# Editing a nanobody against a Sphingobium hemerythrin domain

The target is a hemerythrin domain-containing protein from an unclassified Sphingobium, and the sequence shown may be a single domain of it. The site is almost entirely helical, with hydrophobic side chains set among polar and charged ones.

Target sequence: MDLDLLHTQHAEITVTARQLADAIAQPAQPAGIGQLRWRLARIVMTHLALEDRIVYPALQRSPDPEQRAQAALLQRQMGGLAQQFADYTAGWSDDRITREWPLFCAQTRVILEVLDARIALEDRFFTPILPELQRLMRG

Starting nanobody: QVQLVESGGGLVQAGGSLRLSCAASGFTSRYYILYWYRQAPGKEREWVAAIFGGFGFTEYADSVKGRFTISRDNAKNTVYLQMNSLKPEDTAVYYCYVKGSRDYWGQGTQVTVSA

Folding the sequences together gives this model.
Amino acid sequence: MDLDLLHTQHAEITVTARQLADAIAQPAQPAGIGQLRWRLARIVMTHLALEDRIVYPALQRSPDPEQRAQAALLQRQMGGLAQQFADYTAGWSDDRITREWPLFCAQTRVILEVLDARIALEDRFFTPILPELQRLMRG
Amino acid sequence: QVQLVESGGGLVQAGGSLRLSCAASGFTSRYYILYWYRQAPGKEREWVAAIFGGFGFTEYADSVKGRFTISRDNAKNTVYLQMNSLKPEDTAVYYCYVKGSRDYWGQGTQVTVSA
């Protein structure tokens, strides 16, 4: 398992999320919004699945009680985001986006800010412990 | 069954305050995003504020930033919208909304701000 993958995924999500945030800040619906949403949905759901199935369980097995406590706190705070993102994605068809552009922009802005907050908290937690996290994920 | 019930609306003079409540029932998780929307007569529904219960993240429309505060009491499954420095243009029916597997809208509560 390549731990540079976690940082690469965070960077890719951050860049793609910024592109979507810029697109919904436009006064009118820009071309290509569906493609951009599809790309973001794919990378976000892949990343959250990796974290929920592999990364957080490994941290819960850490011999360091502070790592276990911090991982438990983040899971309690952010554990539902994958489902929230899935529901958001499924609820916004291309046709609905066009019909309800202001509502789409509002909900997209909120979910992107929640996602950004999760990435920032995780970068602060994971970066100092990446070598140990890699070892835990192997074991 | 999932239900959202707003309360706390009323008539208030400009510059005054109101606190709206949205009682959420039928949800088994605190990880939903709850939105407040409002709709003035003859206008489209517009977003006001949102809160993500799992993290306590909040966000506001520019027109209400600094005047409105959204908060959640997870034990009571109730979300509040504290509205300060109210203006006549804040007059609207206020709705709480949750996007889950379906769209869940409350019935709305009227807020009227007199000049």

All structures and effects on binding described here come from a prediction model, not from laboratory measurement. Residues are numbered sequentially along each chain, without an antibody numbering scheme. Each candidate is made from, and compared with, the incumbent: the best design so far.

## Candidate 1: Ser101→Asn

The binder's Ser101, in CDR3, only grazes the target's Asp87. Changing it to asparagine ranks far worse, so the starting design remains the incumbent. The model finds no reliable arrangement of the complex, and the faint original contact does not explain so large an effect.

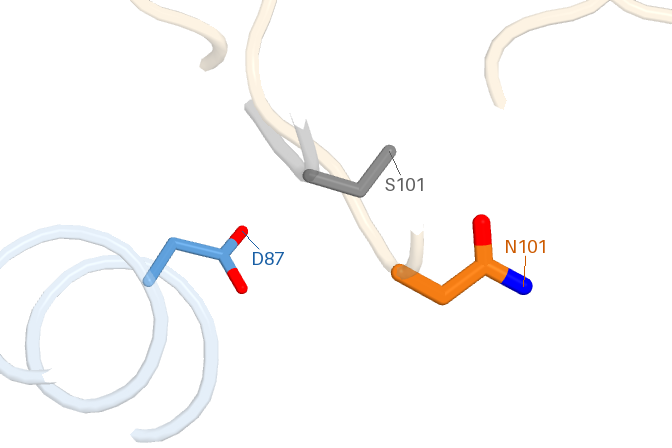
Ser101→Asn is shown with the old side chain in gray, the new one in orange and the target's Asp87 in blue. Here and below, any dashes link polar atoms that lie close in one sampled model; the text counts only contacts that most of the models share.

## Candidate 2: Phe52→Tyr

This edit adds a hydroxyl to Phe52, a CDR2 ring resting against the target's Val114. The predicted effect is strongly negative, and phenylalanine stays. No dependable pose emerges, but a plausible cause is the cost of burying a polar group against a hydrophobic surface.

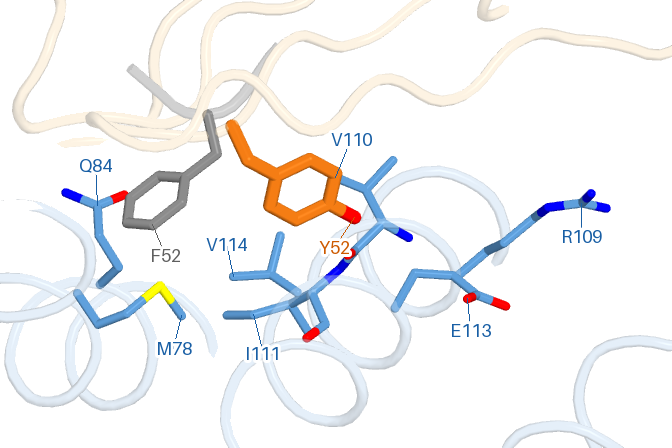
Phe52→Tyr appears with target residues including Val110, Ile111 and Val114.

## Candidate 3: Phe55→Leu + Phe57→Leu + Ser101→Val + Asp103→Tyr

In CDR2, Phe55 touches the target's Gln77, Met78 and Ala117, while Phe57 meets its Glu113 and Val114. In CDR3, Ser101 brushes target Asp87, and Asp103 forms a salt bridge with target Arg96.

By the model, this candidate is far less likely to bind, and it is dropped. It cannot be placed with confidence. Losing two rings or a charge pair could be costly, but this candidate cannot separate the edits.

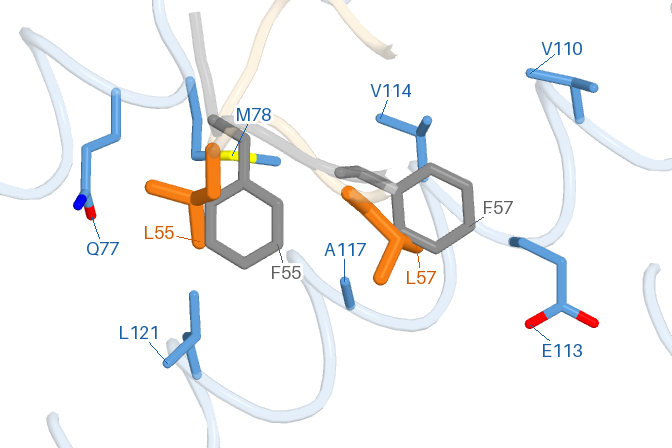
Phe55→Leu + Phe57→Leu are drawn with the target's Gln77, Met78, Glu113, Val114 and Ala117.

## Candidate 4: Ile33→Trp

Ile33, in CDR1, lies against the target's Val110 and hydrogen-bonds through its backbone to target Gln84. Tryptophan here is predicted to be very harmful, so isoleucine is kept. The modelled complex becomes uncertain, perhaps because the broad indole does not fit the space isoleucine occupies.

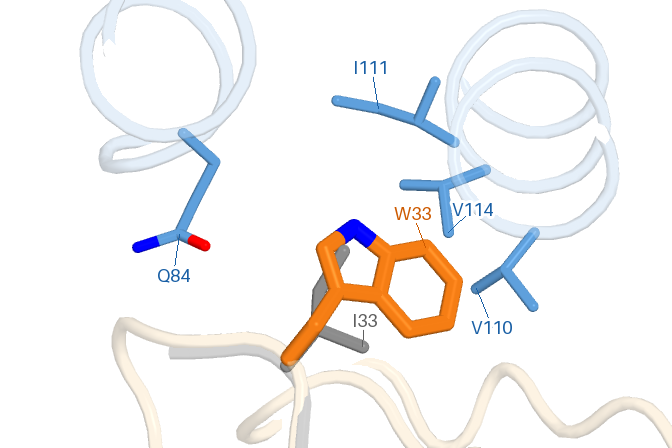
Ile33→Trp is shown among target residues Gln84, Val110, Ile111 and Val114.

## Candidate 5: Tyr97→Gly

Tyr97, in CDR3, both touches and hydrogen-bonds to the target's Gln107. With glycine in its place, the design ranks far worse and is set aside. There is no trustworthy pose to inspect, but removing the side chain probably leaves a gap and loosens the base of the loop.

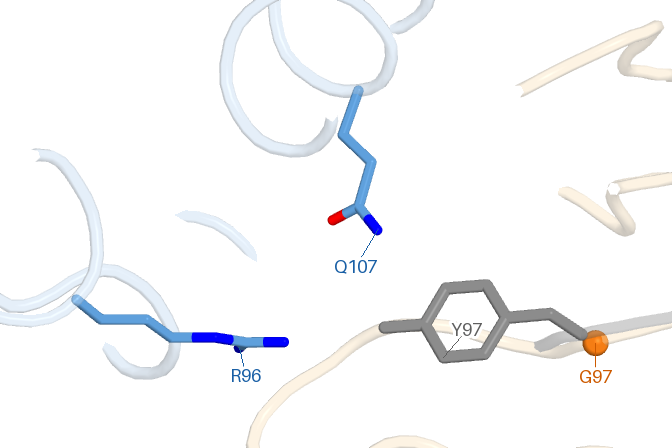
Tyr97→Gly appears with the target's Arg96 and Gln107.

## Candidate 6: Tyr97→Thr

The same tyrosine, the partner of target Gln107, now becomes threonine. This is expected to reduce affinity sharply, and Tyr97 stays. The binder's placement is again unreliable. Together with the glycine result, this suggests that the ring's reach and bulk matter, and that a hydroxyl on a short side chain is no substitute.

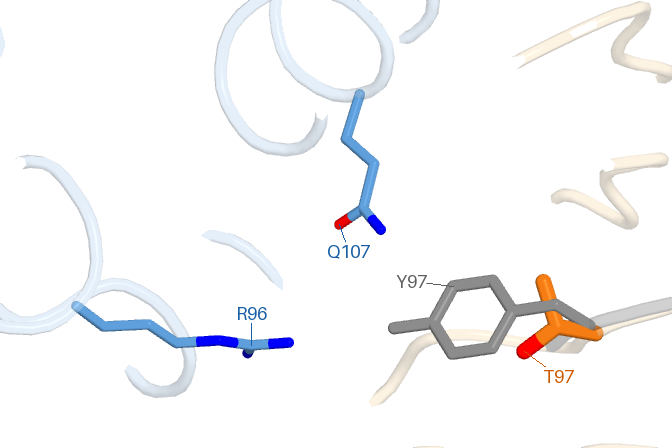
Tyr97→Thr is drawn alongside target residues Arg96 and Gln107.

## Candidate 7: Ala50→Val

Ala50, in CDR2, contacts the target's Val110, as do the binder's Ile33, Tyr35 and Trp47. Enlarging it to valine has a strongly negative predicted effect, leaving the incumbent unchanged. The model settles on no clear pose. With those neighbors already around Val110, there may be room for little more than a methyl group.

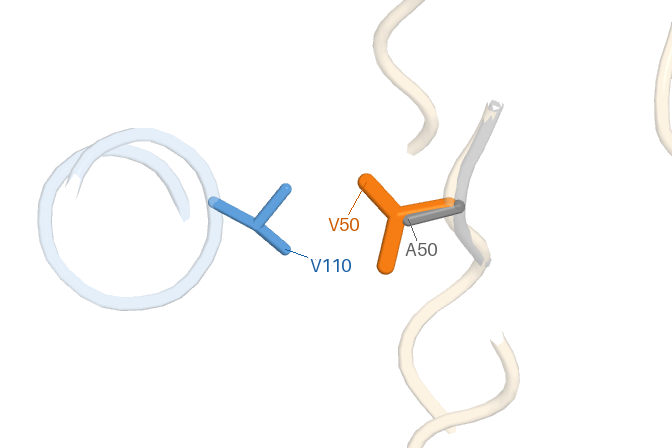
Ala50→Val is shown with the target's Val110.

## Candidate 8: Arg30→Ser + Tyr31→Phe + Phe57→Val + Lys99→Arg

In CDR1, Arg30 skims the target's Arg76. Tyr31 lies across target Arg76, Gln77 and Gly80, hydrogen-bonding to the Arg76 backbone and, through its own backbone, to target Gln84. Phe57 in CDR2 covers target Glu113 and Val114, and Lys99 in CDR3 leans on target Asp87.

The combination ranks far better and becomes the incumbent, with all four edits carried forward.

Ser30 makes no lasting target contact. Phe31 keeps the ring's packing without either hydrogen bond in this structure, and Val57 retains Val114. Arg99 still touches Asp87 and adds a hydrogen bond to its backbone, despite lying near the target's positively charged Arg96. Elsewhere, the binder's Glu59 gains contact with target Glu113, and the backbone of its Tyr60 hydrogen-bonds to target Arg109. The new bonds may explain the gain, but no single edit can be credited.

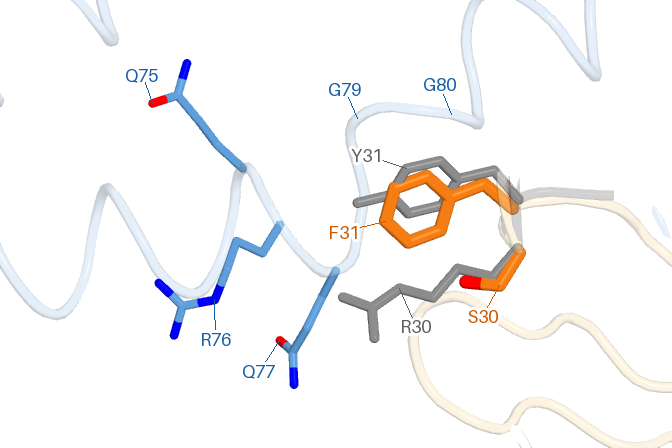
Tyr31→Phe + Arg30→Ser appear with target residues including Arg76, Gln77 and Gly80.

## Candidate 9: Tyr35→Gly

The CDR1 residue Tyr35 spans the target's Gln107 and Val110. Replacing it with glycine makes the design much less likely to bind, by the model, so tyrosine is retained. The complex is poorly defined, and a cavity left by the missing ring is a likely reason.

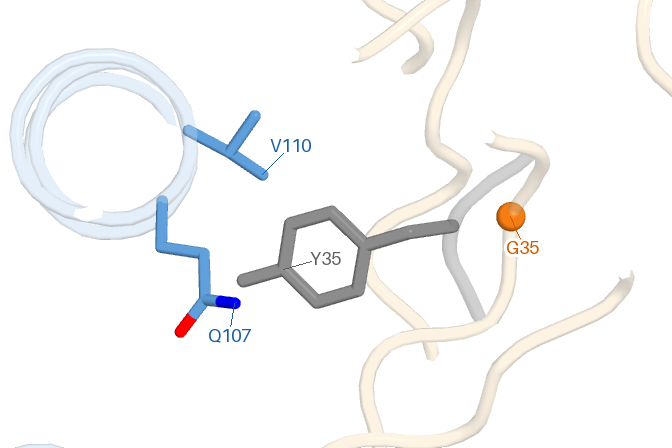
Tyr35→Gly is drawn with the target's Gln107 and Val110.

## Candidate 10: Ile33→Lys + Ala50→Asn + Phe52→Ser + Gly54→Gln

Ile33 in CDR1 now touches the target's Val110 and Ile111, with its backbone still bonded to Gln84. In CDR2, Ala50 meets target Val110, Phe52 meets target Val114, and Gly54 just reaches target Gln77.

Together these edits are predicted to be very harmful, and none is kept. No convincing pose results. Charged or polar groups probably suit this hydrophobic patch poorly, since they would give up water with little in return, though each edit's share is unknown.

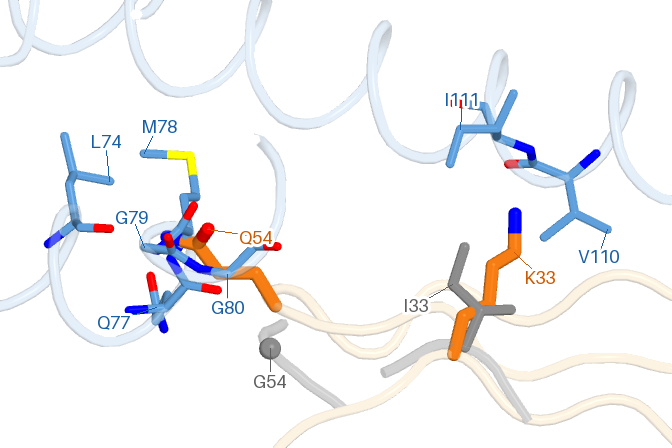
Ile33→Lys + Gly54→Gln are shown with target residues including Gln77, Met78, Val110 and Ile111.

## Candidate 11: Asp103→Tyr

Asp103, the CDR3 residue paired with the target's Arg96, now changes to tyrosine on its own. The candidate ranks far worse, and aspartate stays. Its new contacts cannot be read reliably, but a neutral ring cannot replace a salt bridge. This edit might also have been enough to account for candidate 3.

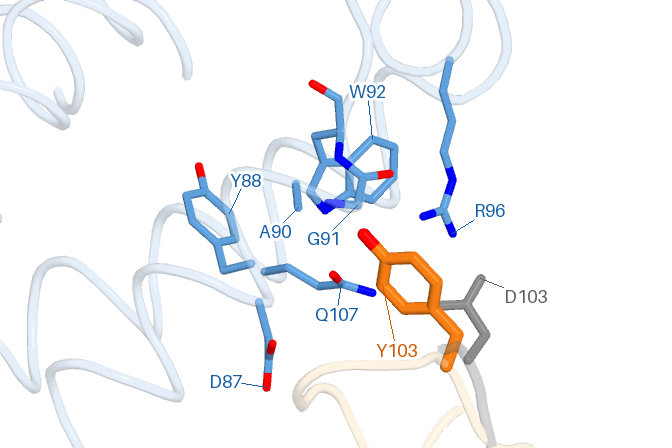
Asp103→Tyr appears with target residues including Asp87, Gly91, Arg96 and Gln107.

## Candidate 12: Phe55→Leu

In the incumbent, Phe55 of CDR2 touches the target's Gln77, Met78, Val114, Ala117, Arg118 and Leu121. Leucine is expected to enhance affinity, and this candidate takes over as incumbent.

Leu55 rests only on Arg118 in this structure, and the binder's Phe31 loses touch with Gln77, so the contacts do not explain the gain. A smaller hydrophobic side chain may simply fit with less strain. The same edit was part of candidate 3, a reminder that a poorly ranked combination can contain a useful change.

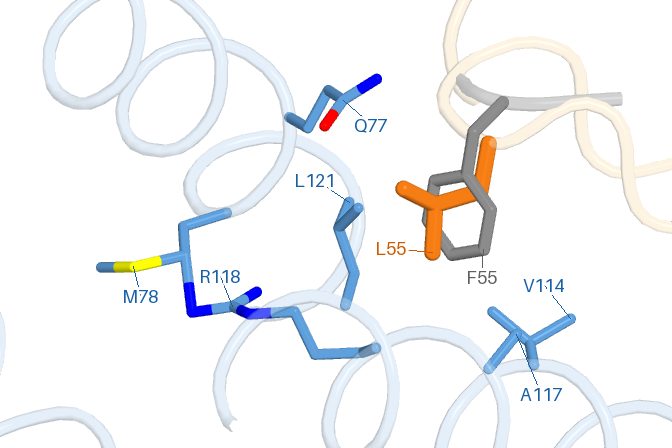
Phe55→Leu is drawn with the target's Gln77, Met78, Val114, Ala117, Arg118 and Leu121.

## Candidate 13: Glu59→Asp

Glu59, in CDR2, forms a salt bridge with the target's Arg109 while also touching its negatively charged Glu113. The predicted effect of shortening it to aspartate is positive, making this the new incumbent.

Asp59 keeps both the salt bridge and the like-charge contact. The shorter side chain may balance attraction and repulsion better, although the unchanged partners offer no direct explanation.

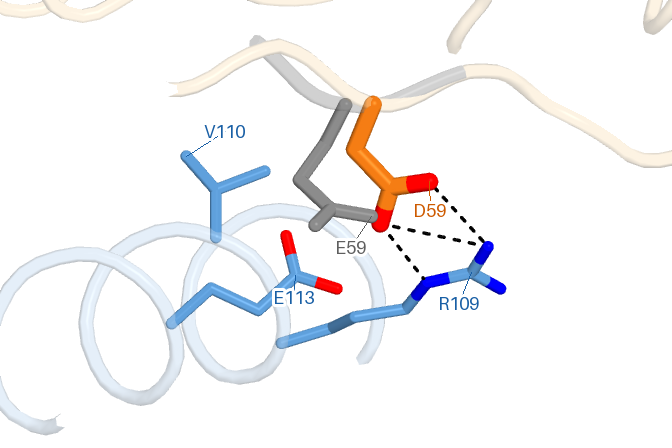
Glu59→Asp is shown with target residues Arg109, Val110 and Glu113.

## Candidate 14: Asp103→Tyr

Tyrosine is tried at this CDR3 position with Leu55 and Asp59 now in the binder, where Asp103 still pairs with target Arg96. The edit is again predicted to be very harmful and is discarded. The pose is uncertain, which suggests that the CDR2 changes do not make up for losing the charge pair.

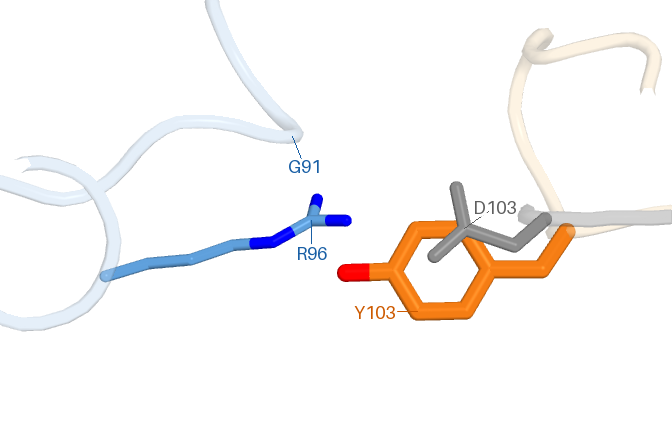
Asp103→Tyr is drawn with the target's Gly91 and Arg96.

## Candidate 15: Asp103→Trp

Here tryptophan replaces the same aspartate opposite the target's Arg96. Binding becomes far less likely, by the model, and the incumbent stands. No reliable complex is obtained. Aromatic rings can stack against arginine, but neither ring tried here seems able to stand in for the small, negatively charged side chain.

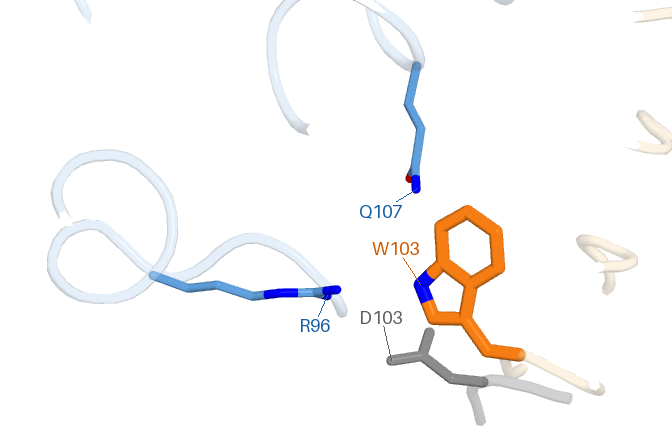
Asp103→Trp appears with target residues Arg96 and Gln107.

## Candidate 16: Phe31→Leu + Ile33→Val + Arg99→His + Gly100→Ala

In the incumbent's CDR1, Phe31 lies on the target's Arg76, Gln77 and Gly80, and Ile33 on its Val110, Ile111 and Val114. Both hydrogen-bond through their backbones to target Gln84. In CDR3, Arg99 touches target Asp87 and bonds to its backbone, while Gly100 grazes it.

This candidate ranks worse, though less severely than the other rejected ones, and is not adopted.

Leu31 touches only target Gly79 and Gly80 and loses the Gln84 bond. Val33 keeps its bond but packs against Val110 alone. His99 preserves the Asp87 contacts without the like-charge approach to target Arg96, and Ala100 remains marginal. The binder's Trp47 also loses Val110, and its Lys65 is no longer near target Arg109. Thinner hydrophobic packing is a reasonable explanation, though the edits are not isolated.

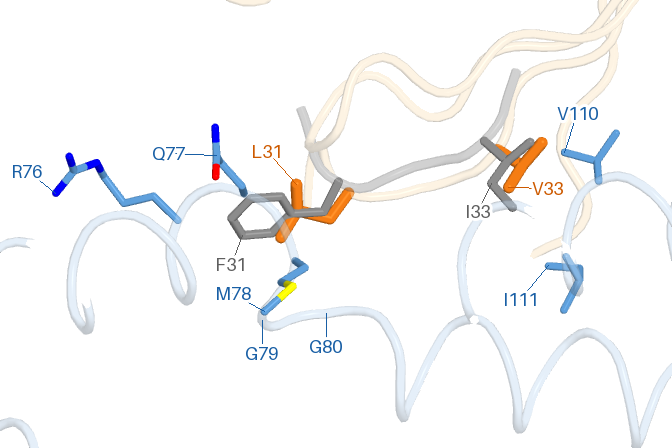
Phe31→Leu + Ile33→Val are shown with target residues including Arg76, Gly79, Gly80, Val110 and Ile111.

## The final design

Candidate 13 is the best overall, ranking far better than the start, with a confidently predicted interface. It carries Arg30→Ser + Tyr31→Phe + Phe55→Leu + Phe57→Val + Glu59→Asp + Lys99→Arg.

Final sequence: QVQLVESGGGLVQAGGSLRLSCAASGFTSSFYILYWYRQAPGKEREWVAAIFGGLGVTDYADSVKGRFTISRDNAKNTVYLQMNSLKPEDTAVYYCYVRGSRDYWGQGTQVTVSA

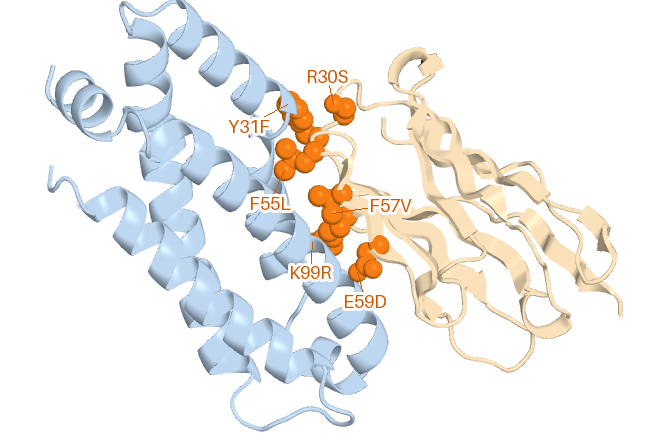
The whole final complex shows the target in pale blue and the binder in pale orange, with side chains that differ from the start as orange spheres.

## What this target wants from a binder

The predictions favor closely fitted hydrophobic packing around the target's Val110, Ile111 and Val114, supplied by the binder's Ile33, Tyr35, Trp47, Ala50 and Phe52. They disfavor extra bulk at 33 or 50, a hydroxyl on ring 52 and removal of ring 35. Target Gln107 is met by the binder's Tyr35, Tyr37 and Tyr97, and small replacements at 97 fare poorly.

Around this core, the model favors acidic binder residues facing target arginines: Asp103 opposite Arg96, and aspartate over glutamate at 59 opposite Arg109. Aromatic replacements at 103 are consistently disfavored.

At binder position 55, leucine is preferred to phenylalanine, so broader contact is not always better. Phe31 over target Arg76 and Gly80, Val57 against target Val114, and Arg99 bonded to the backbone of target Asp87 are supported only as a group, together with Ser30.